# Nanobody substitutions against a carboxymuconolactone decarboxylase family protein

The target is a carboxymuconolactone decarboxylase family protein from Neobacillus.

Target sequence: METRYERGLKLLAEVVGLPAHRTKAKLDSFAPEAGIFLAEYFGDFYSRPQLDLKTREMVTLTALAATGKLPQLKVHLQAALNTGCTAEEIKEIMMQLILYTGFPTALNALDTVHEFFNEKENE

Starting nanobody, numbered sequentially rather than by an antibody scheme: EVQLVESGGGLVQPGGSLRLSCAASGVTLDFVIMGWFRQAPGKGREFVATHFRIGDDGRTNYADSVKGRFTISRDNAGNSVYLQMNSLRAEDTAVYYCLFYGVDLGDKPSLKEYWGQGTQVTVSS

All structures and binding effects here come from computation, not measurement.

## Candidate 1

Q: With the starting nanobody as the baseline, what does L105D in CDR3 do?

A: It is expected to reduce affinity sharply. The binder's L105 rests against target E6 and K10, whereas the aspartate variant cannot be placed reliably. Charged residues such as these have nonpolar stems, which probably suit leucine better than a short acid that E6 could also repel.

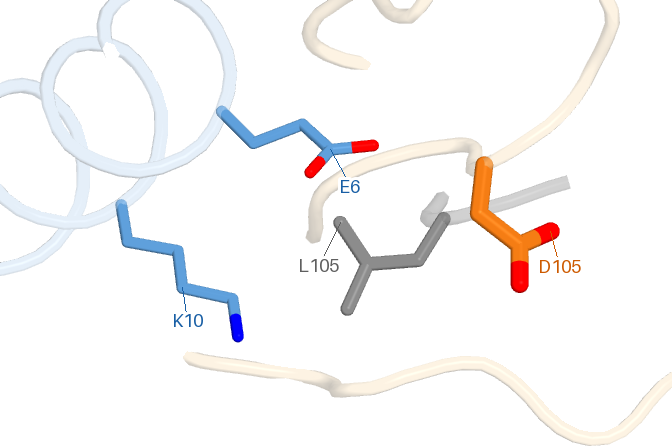
L105D beside target E6 and K10, with the old side chain gray, the new one orange and target residues blue. These views use one predicted model apiece and draw its polar contacts as dashes; the description keeps to bonds found in a majority of the models.

## Candidate 2

Q: How does I54L in CDR2 fare together with L105S in CDR3?

A: Predicted binding is weaker, and the model settles on no clear complex. In the baseline, binder I54 touches target E14. Leucine moves the side chain's branch point, while serine at 105 removes the nonpolar bulk facing target E6 and K10. Either could be responsible.

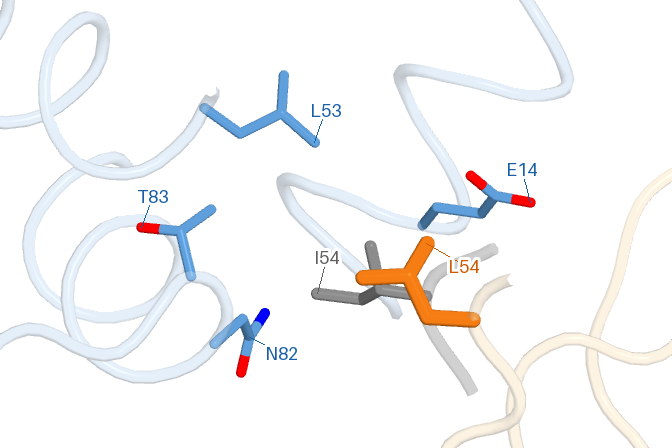
I54L overlaid on the baseline pose, near target E14, L53, N82 and T83.

## Candidate 3

Q: What follows from P109H in CDR3?

A: A large predicted loss follows. Binder P109 lies against Y5 and E6 on a target helix, and with histidine the docking becomes uncertain. Proline's compact ring may both fit this surface and hold the loop in shape.

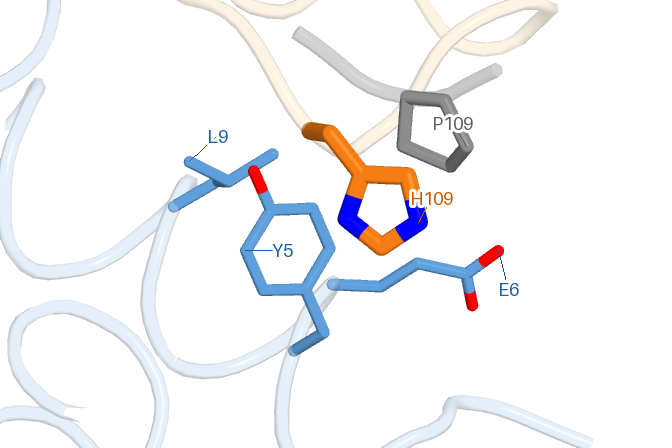
P109H overlaid on the baseline pose, near target Y5, E6 and L9.

## Candidate 4

Q: What happens when Y101H and L111F are combined in CDR3?

A: The candidate is much less likely to bind, by the model, and has no dependable pose. Binder Y101 normally covers target A13, G17, L18 and H21 and hydrogen bonds to the G17 backbone. Binder L111 sits against target L9, A20, H21 and K24. Histidine may be too short for the first site, or phenylalanine too bulky for the second, but the pair cannot be separated.

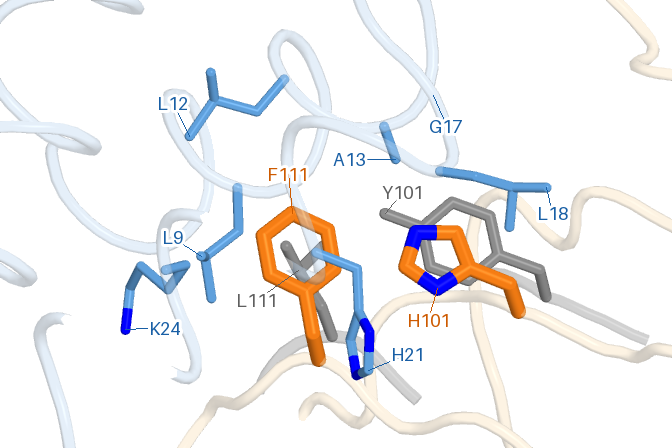
Y101H and L111F among target L9, A13, G17, L18, H21 and K24.

## Candidate 5

Q: What is the effect of S110N in CDR3?

A: It is expected to enhance affinity greatly. The binder's serine only grazes target L9, while asparagine hydrogen bonds to target K24 and D28. Its amide reaches farther and can both accept and donate hydrogen bonds, which plausibly suits this oppositely charged pair. The backbone of binder P109 also gains a hydrogen bond to target Y5. S110N joins the baseline.

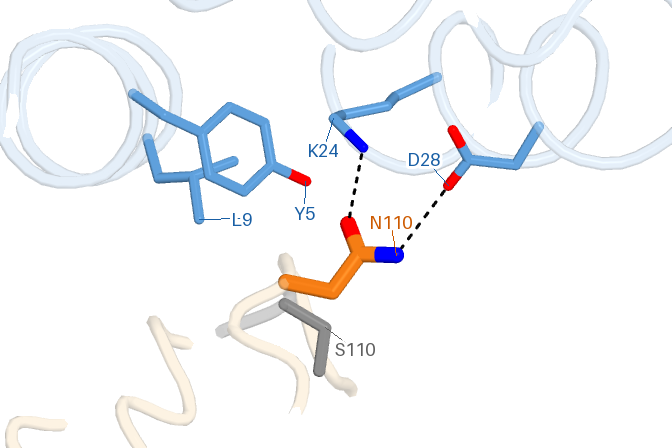
S110N with target Y5, L9, K24 and D28.

## Candidate 6

Q: How do I54L and G55F, neighbors in CDR2, compare with the baseline?

A: They make a poorer predicted binder. Binder I54 now touches target E14, V15, L53 and T83, and leucine keeps only E14 and T83. Phenylalanine at 55 reaches target L53 and T83, but the backbone hydrogen bond from G55 to target E14 disappears. The added nonpolar contact apparently fails to cover these losses, though neither substitution is tested alone.

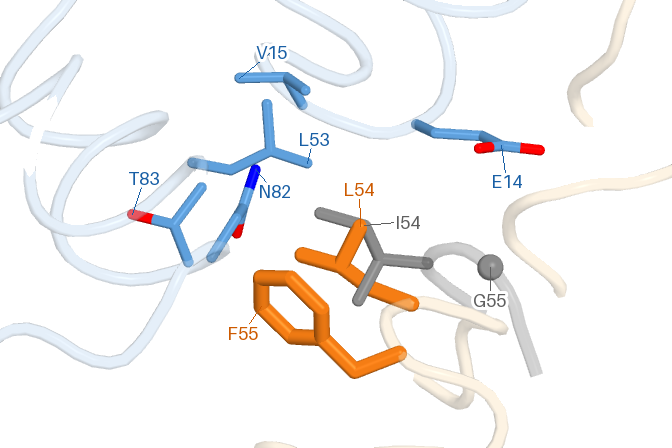
I54L and G55F near target E14, V15, L53, N82 and T83.

## Candidate 7

Q: What does P109F do in CDR3?

A: Predicted binding is far weaker, with no trustworthy placement on the target. In the baseline, binder P109 touches target Y5 and E6 and hydrogen bonds to Y5 through its backbone. Since histidine also fares badly here, the position seems to need proline's small size or rigidity more than an aromatic ring.

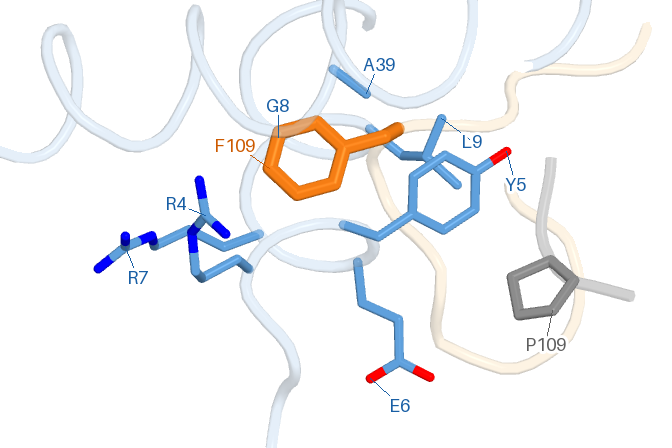
P109F overlaid on the baseline pose, near target Y5, E6 and L9.

## Candidate 8

Q: What comes of R53A in CDR2?

A: The result is a predicted loss. Binder R53 forms a salt bridge with target E14, whereas alanine makes no lasting contact. Next door, binder I54 also loses touch with target L53 and T83. The long, positive arginine likely both pairs with the acid and helps position the loop.

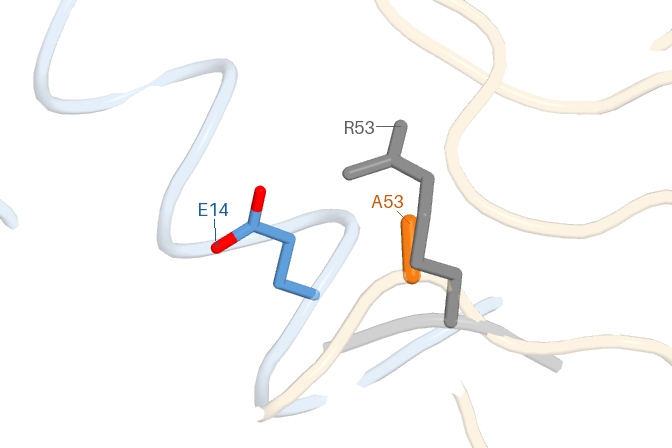
R53A beside target E14.

## Candidate 9

Q: How does L99I, at the base of CDR3, fare?

A: It is expected to reduce affinity. Binder L99 only brushes target L18, and isoleucine makes fuller contact with it, while binder I54 loses its contact with target L53. This small exchange does not clearly explain the outcome.

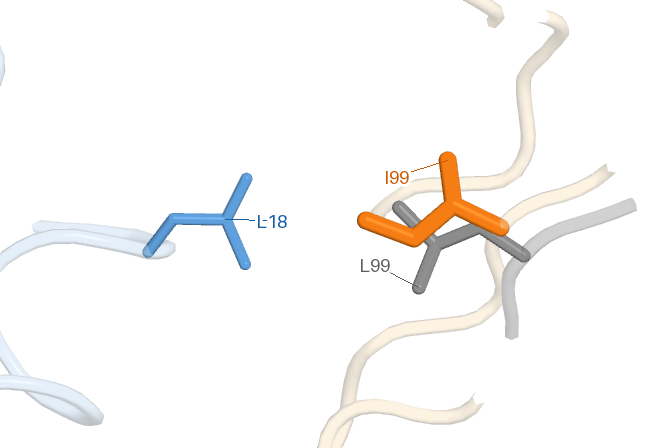
L99I beside target L18.

## Candidate 10

Q: What is the outcome of V103R in CDR3?

A: The candidate is a far poorer predicted binder. Like valine, arginine touches target L9 and K10, and it adds a salt bridge to target E2 and a hydrogen bond to the E6 backbone. However, binder L105 leaves target E6, binder L111 leaves target K24, and binder E113 loses its hydrogen bond to target H21. The longer side chain seems to gain local contacts by unsettling the rest of CDR3.

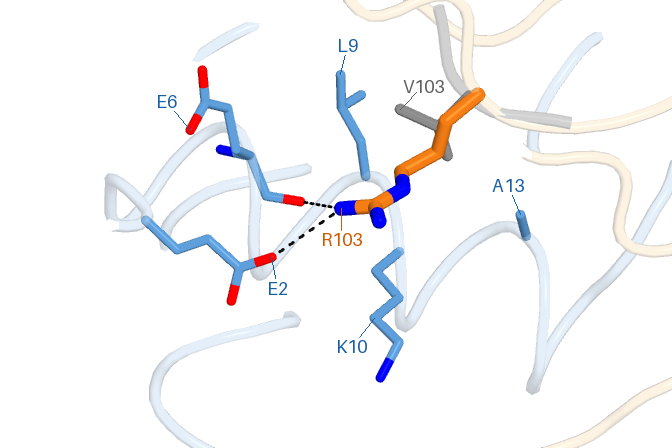
V103R among target E2, E6, L9, K10 and A13.

## Candidate 11

Q: What does G58E in CDR2 do?

A: Predicted binding is stronger. Neither glycine nor glutamate holds a steady contact with the target, so contacts do not explain the gain. An effect on loop shape or overall charge is possible. G58E is carried into the baseline.

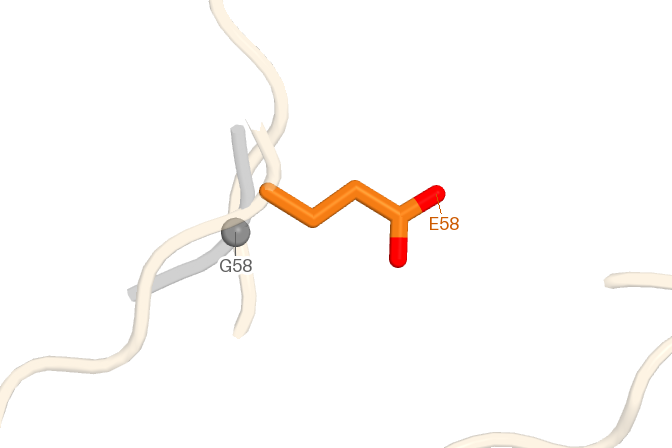
G58E, with no target residue close enough to be drawn.

## Candidate 12

Q: What follows from V103L in CDR3?

A: It brings a large predicted loss. Valine touches target L9 and K10, but leucine keeps only L9. The binder also loses the G55 backbone hydrogen bond to target E14, along with contacts from L99 to target L18 and from L111 to target K24. Taken with the arginine result, this suggests that the site has little room for anything longer than valine.

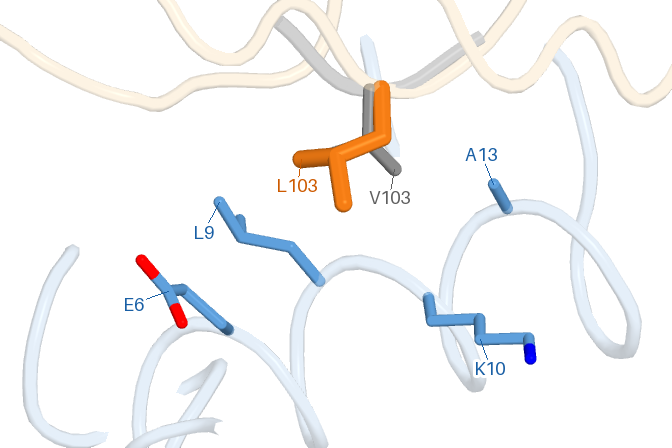
V103L among target E6, L9, K10 and A13.

## Candidate 13

Q: How do Y101G and N110H in CDR3 fare together?

A: Binding is much less likely, by the model. Glycine gives up the tyrosine's broad contact and its hydrogen bond to target G17, leaving a faint touch on target H21. Histidine at 110 loses the bonds to target K24 and D28 and merely skims L9.

Elsewhere, binder I33 reaches target L18 and the binder's K112 backbone bonds to target H21. However, the links from binder R53, L111 and E113 to target E14, A13 and H21, respectively, are lost or loosened. Both substitutions remove hydrogen bonds, so either could drive the outcome.

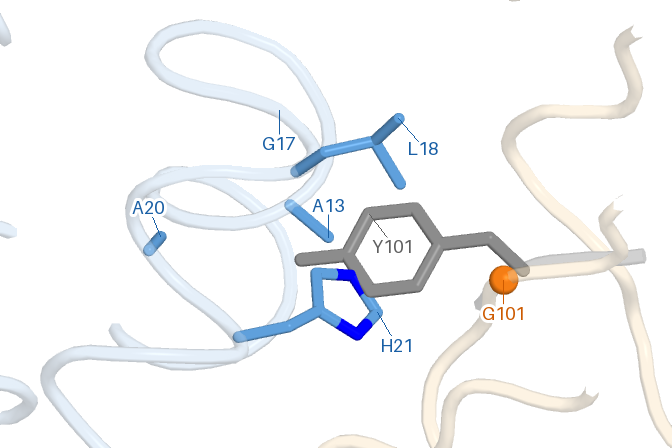
Y101G near target A13, G17, L18, A20 and H21.

## Candidate 14

Q: What is the effect of V32P in CDR1?

A: Predicted binding is weaker. Proline touches target A13 and E14 just as valine does, but E14 loses both its salt bridge with binder R53 and its hydrogen bond to the binder's G55 backbone. Proline's constrained backbone may shift how the loops meet this glutamate.

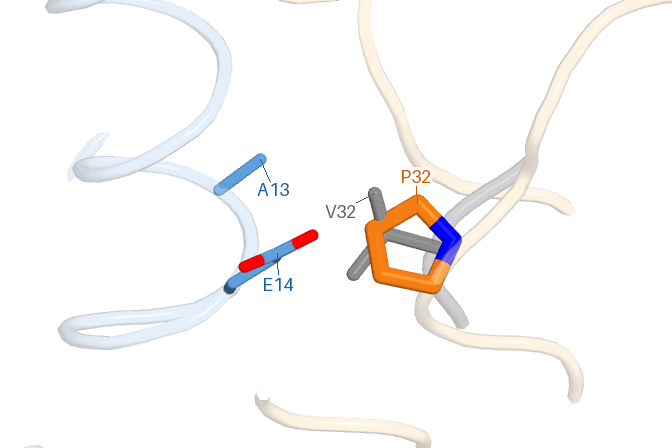
V32P beside target A13 and E14.

## Candidate 15

Q: What happens when F31P in CDR1 is paired with F52T in CDR2?

A: The pair makes a better predicted binder. Binder position 31 has no stable target contact before or after, and threonine at 52 gives up phenylalanine's contact with target N82. Binder I54 also loses target V15 and L53, and binder L99 loses target L18. Because contacts are only lost, they do not account for the gain, and neither substitution can be credited alone. Both enter the baseline.

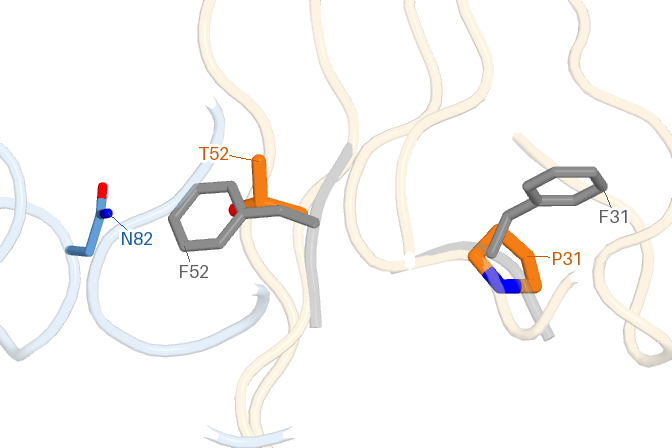
F52T and F31P, shown with target N82.

## Candidate 16

Q: What does G55K in CDR2 do?

A: Predicted affinity is about the same. Lysine preserves the backbone hydrogen bond to target E14 and adds contact with target L53. The position evidently has room for a flexible side chain, but the extra contact brings no clear benefit. The baseline keeps G55.

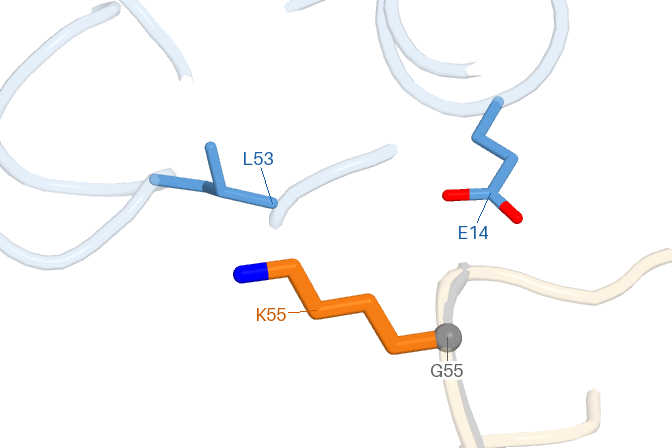
G55K near target E14 and L53.

## Candidate 17

Q: How does V32A in CDR1 fare alongside N110E in CDR3?

A: Predicted binding is essentially unchanged. Alanine still touches target A13 and E14. Glutamate at 110 replaces asparagine's two hydrogen bonds with a salt bridge to target K24 and a hydrogen bond to target Y5, but it lies close to the like charge of target D28.

Binder P109 loses its backbone bond to target Y5 and gains contact with target E6, while binder L99 regains target L18. Gains and losses may cancel, within or between the two sites. Neither substitution is kept.

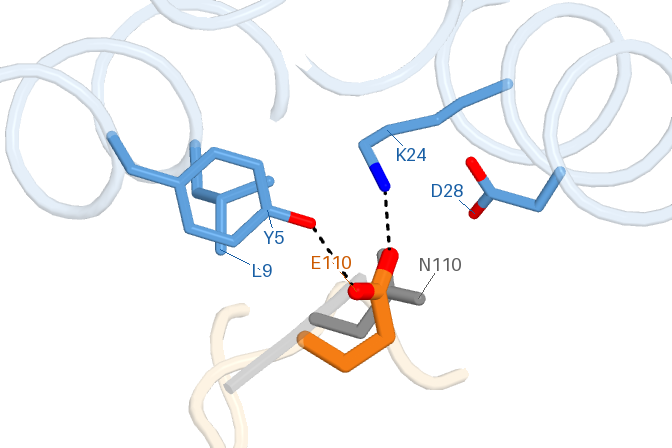
N110E with target Y5, L9, K24 and D28.

## Candidate 18

Q: What comes of V32N in CDR1?

A: It is expected to reduce affinity substantially. Asparagine touches target A13 but no longer E14. Binder R53 loses its salt bridge to target E14, and binder I54 loses contact with target T83. A polar amide probably fits poorly where valine sits, and, as with proline, the disturbance spreads to CDR2.

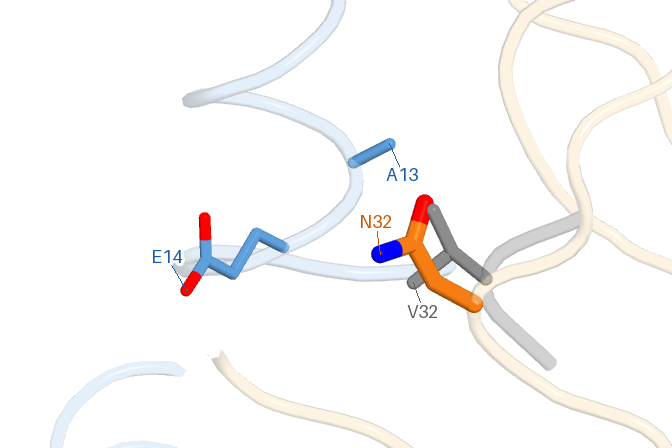
V32N beside target A13 and E14.

## The final design and what the target favors

The best design overall carries F31P, F52T, G58E and S110N. Its predicted binding is far stronger than that of the starting nanobody, and its interface is modelled with confidence.

Final sequence: EVQLVESGGGLVQPGGSLRLSCAASGVTLDPVIMGWFRQAPGKGREFVATHTRIGDDERTNYADSVKGRFTISRDNAGNSVYLQMNSLRAEDTAVYYCLFYGVDLGDKPNLKEYWGQGTQVTVSS

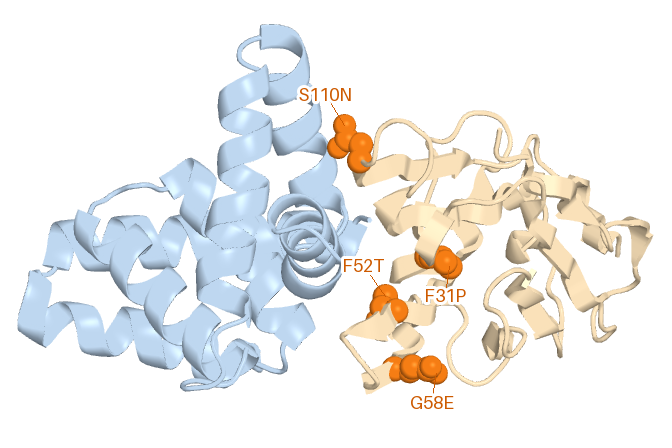
The final complex, with the target pale blue, the binder pale orange and side chains that differ from the start as orange spheres.

The predictions favor a CDR3 that fits closely along the target's helical surface from Y5 to D28. On the binder, that means compact V103 against target L9 and K10, and P109 with its backbone bonded to target Y5. The clearest single predicted gain comes from the neutral amide of N110, which bridges target K24 and D28. Binder Y101, L111 and E113 gather around target H21, with Y101 also bonding to the G17 backbone. Keeping these three is prudent, although none is varied alone.

Target E14 is the other focus. The predictions favor a small nonpolar residue at binder position 32, a positive R53 for the salt bridge, and a backbone at 55 that can hydrogen bond to E14. Binder I54 adds nonpolar contact with target E14, N82 and T83, and binder R59 bonds to the target backbone at L81 and N82. Binder E58 and the P31 and T52 pair are favored without any steady target contact.

The model disfavors longer side chains at binder position 103, aromatic rings at 109, aspartate at 105, isoleucine at 99, alanine at 53, and proline or asparagine at 32. A new contact is no guarantee of stronger predicted binding, especially when it comes at the cost of those already in place.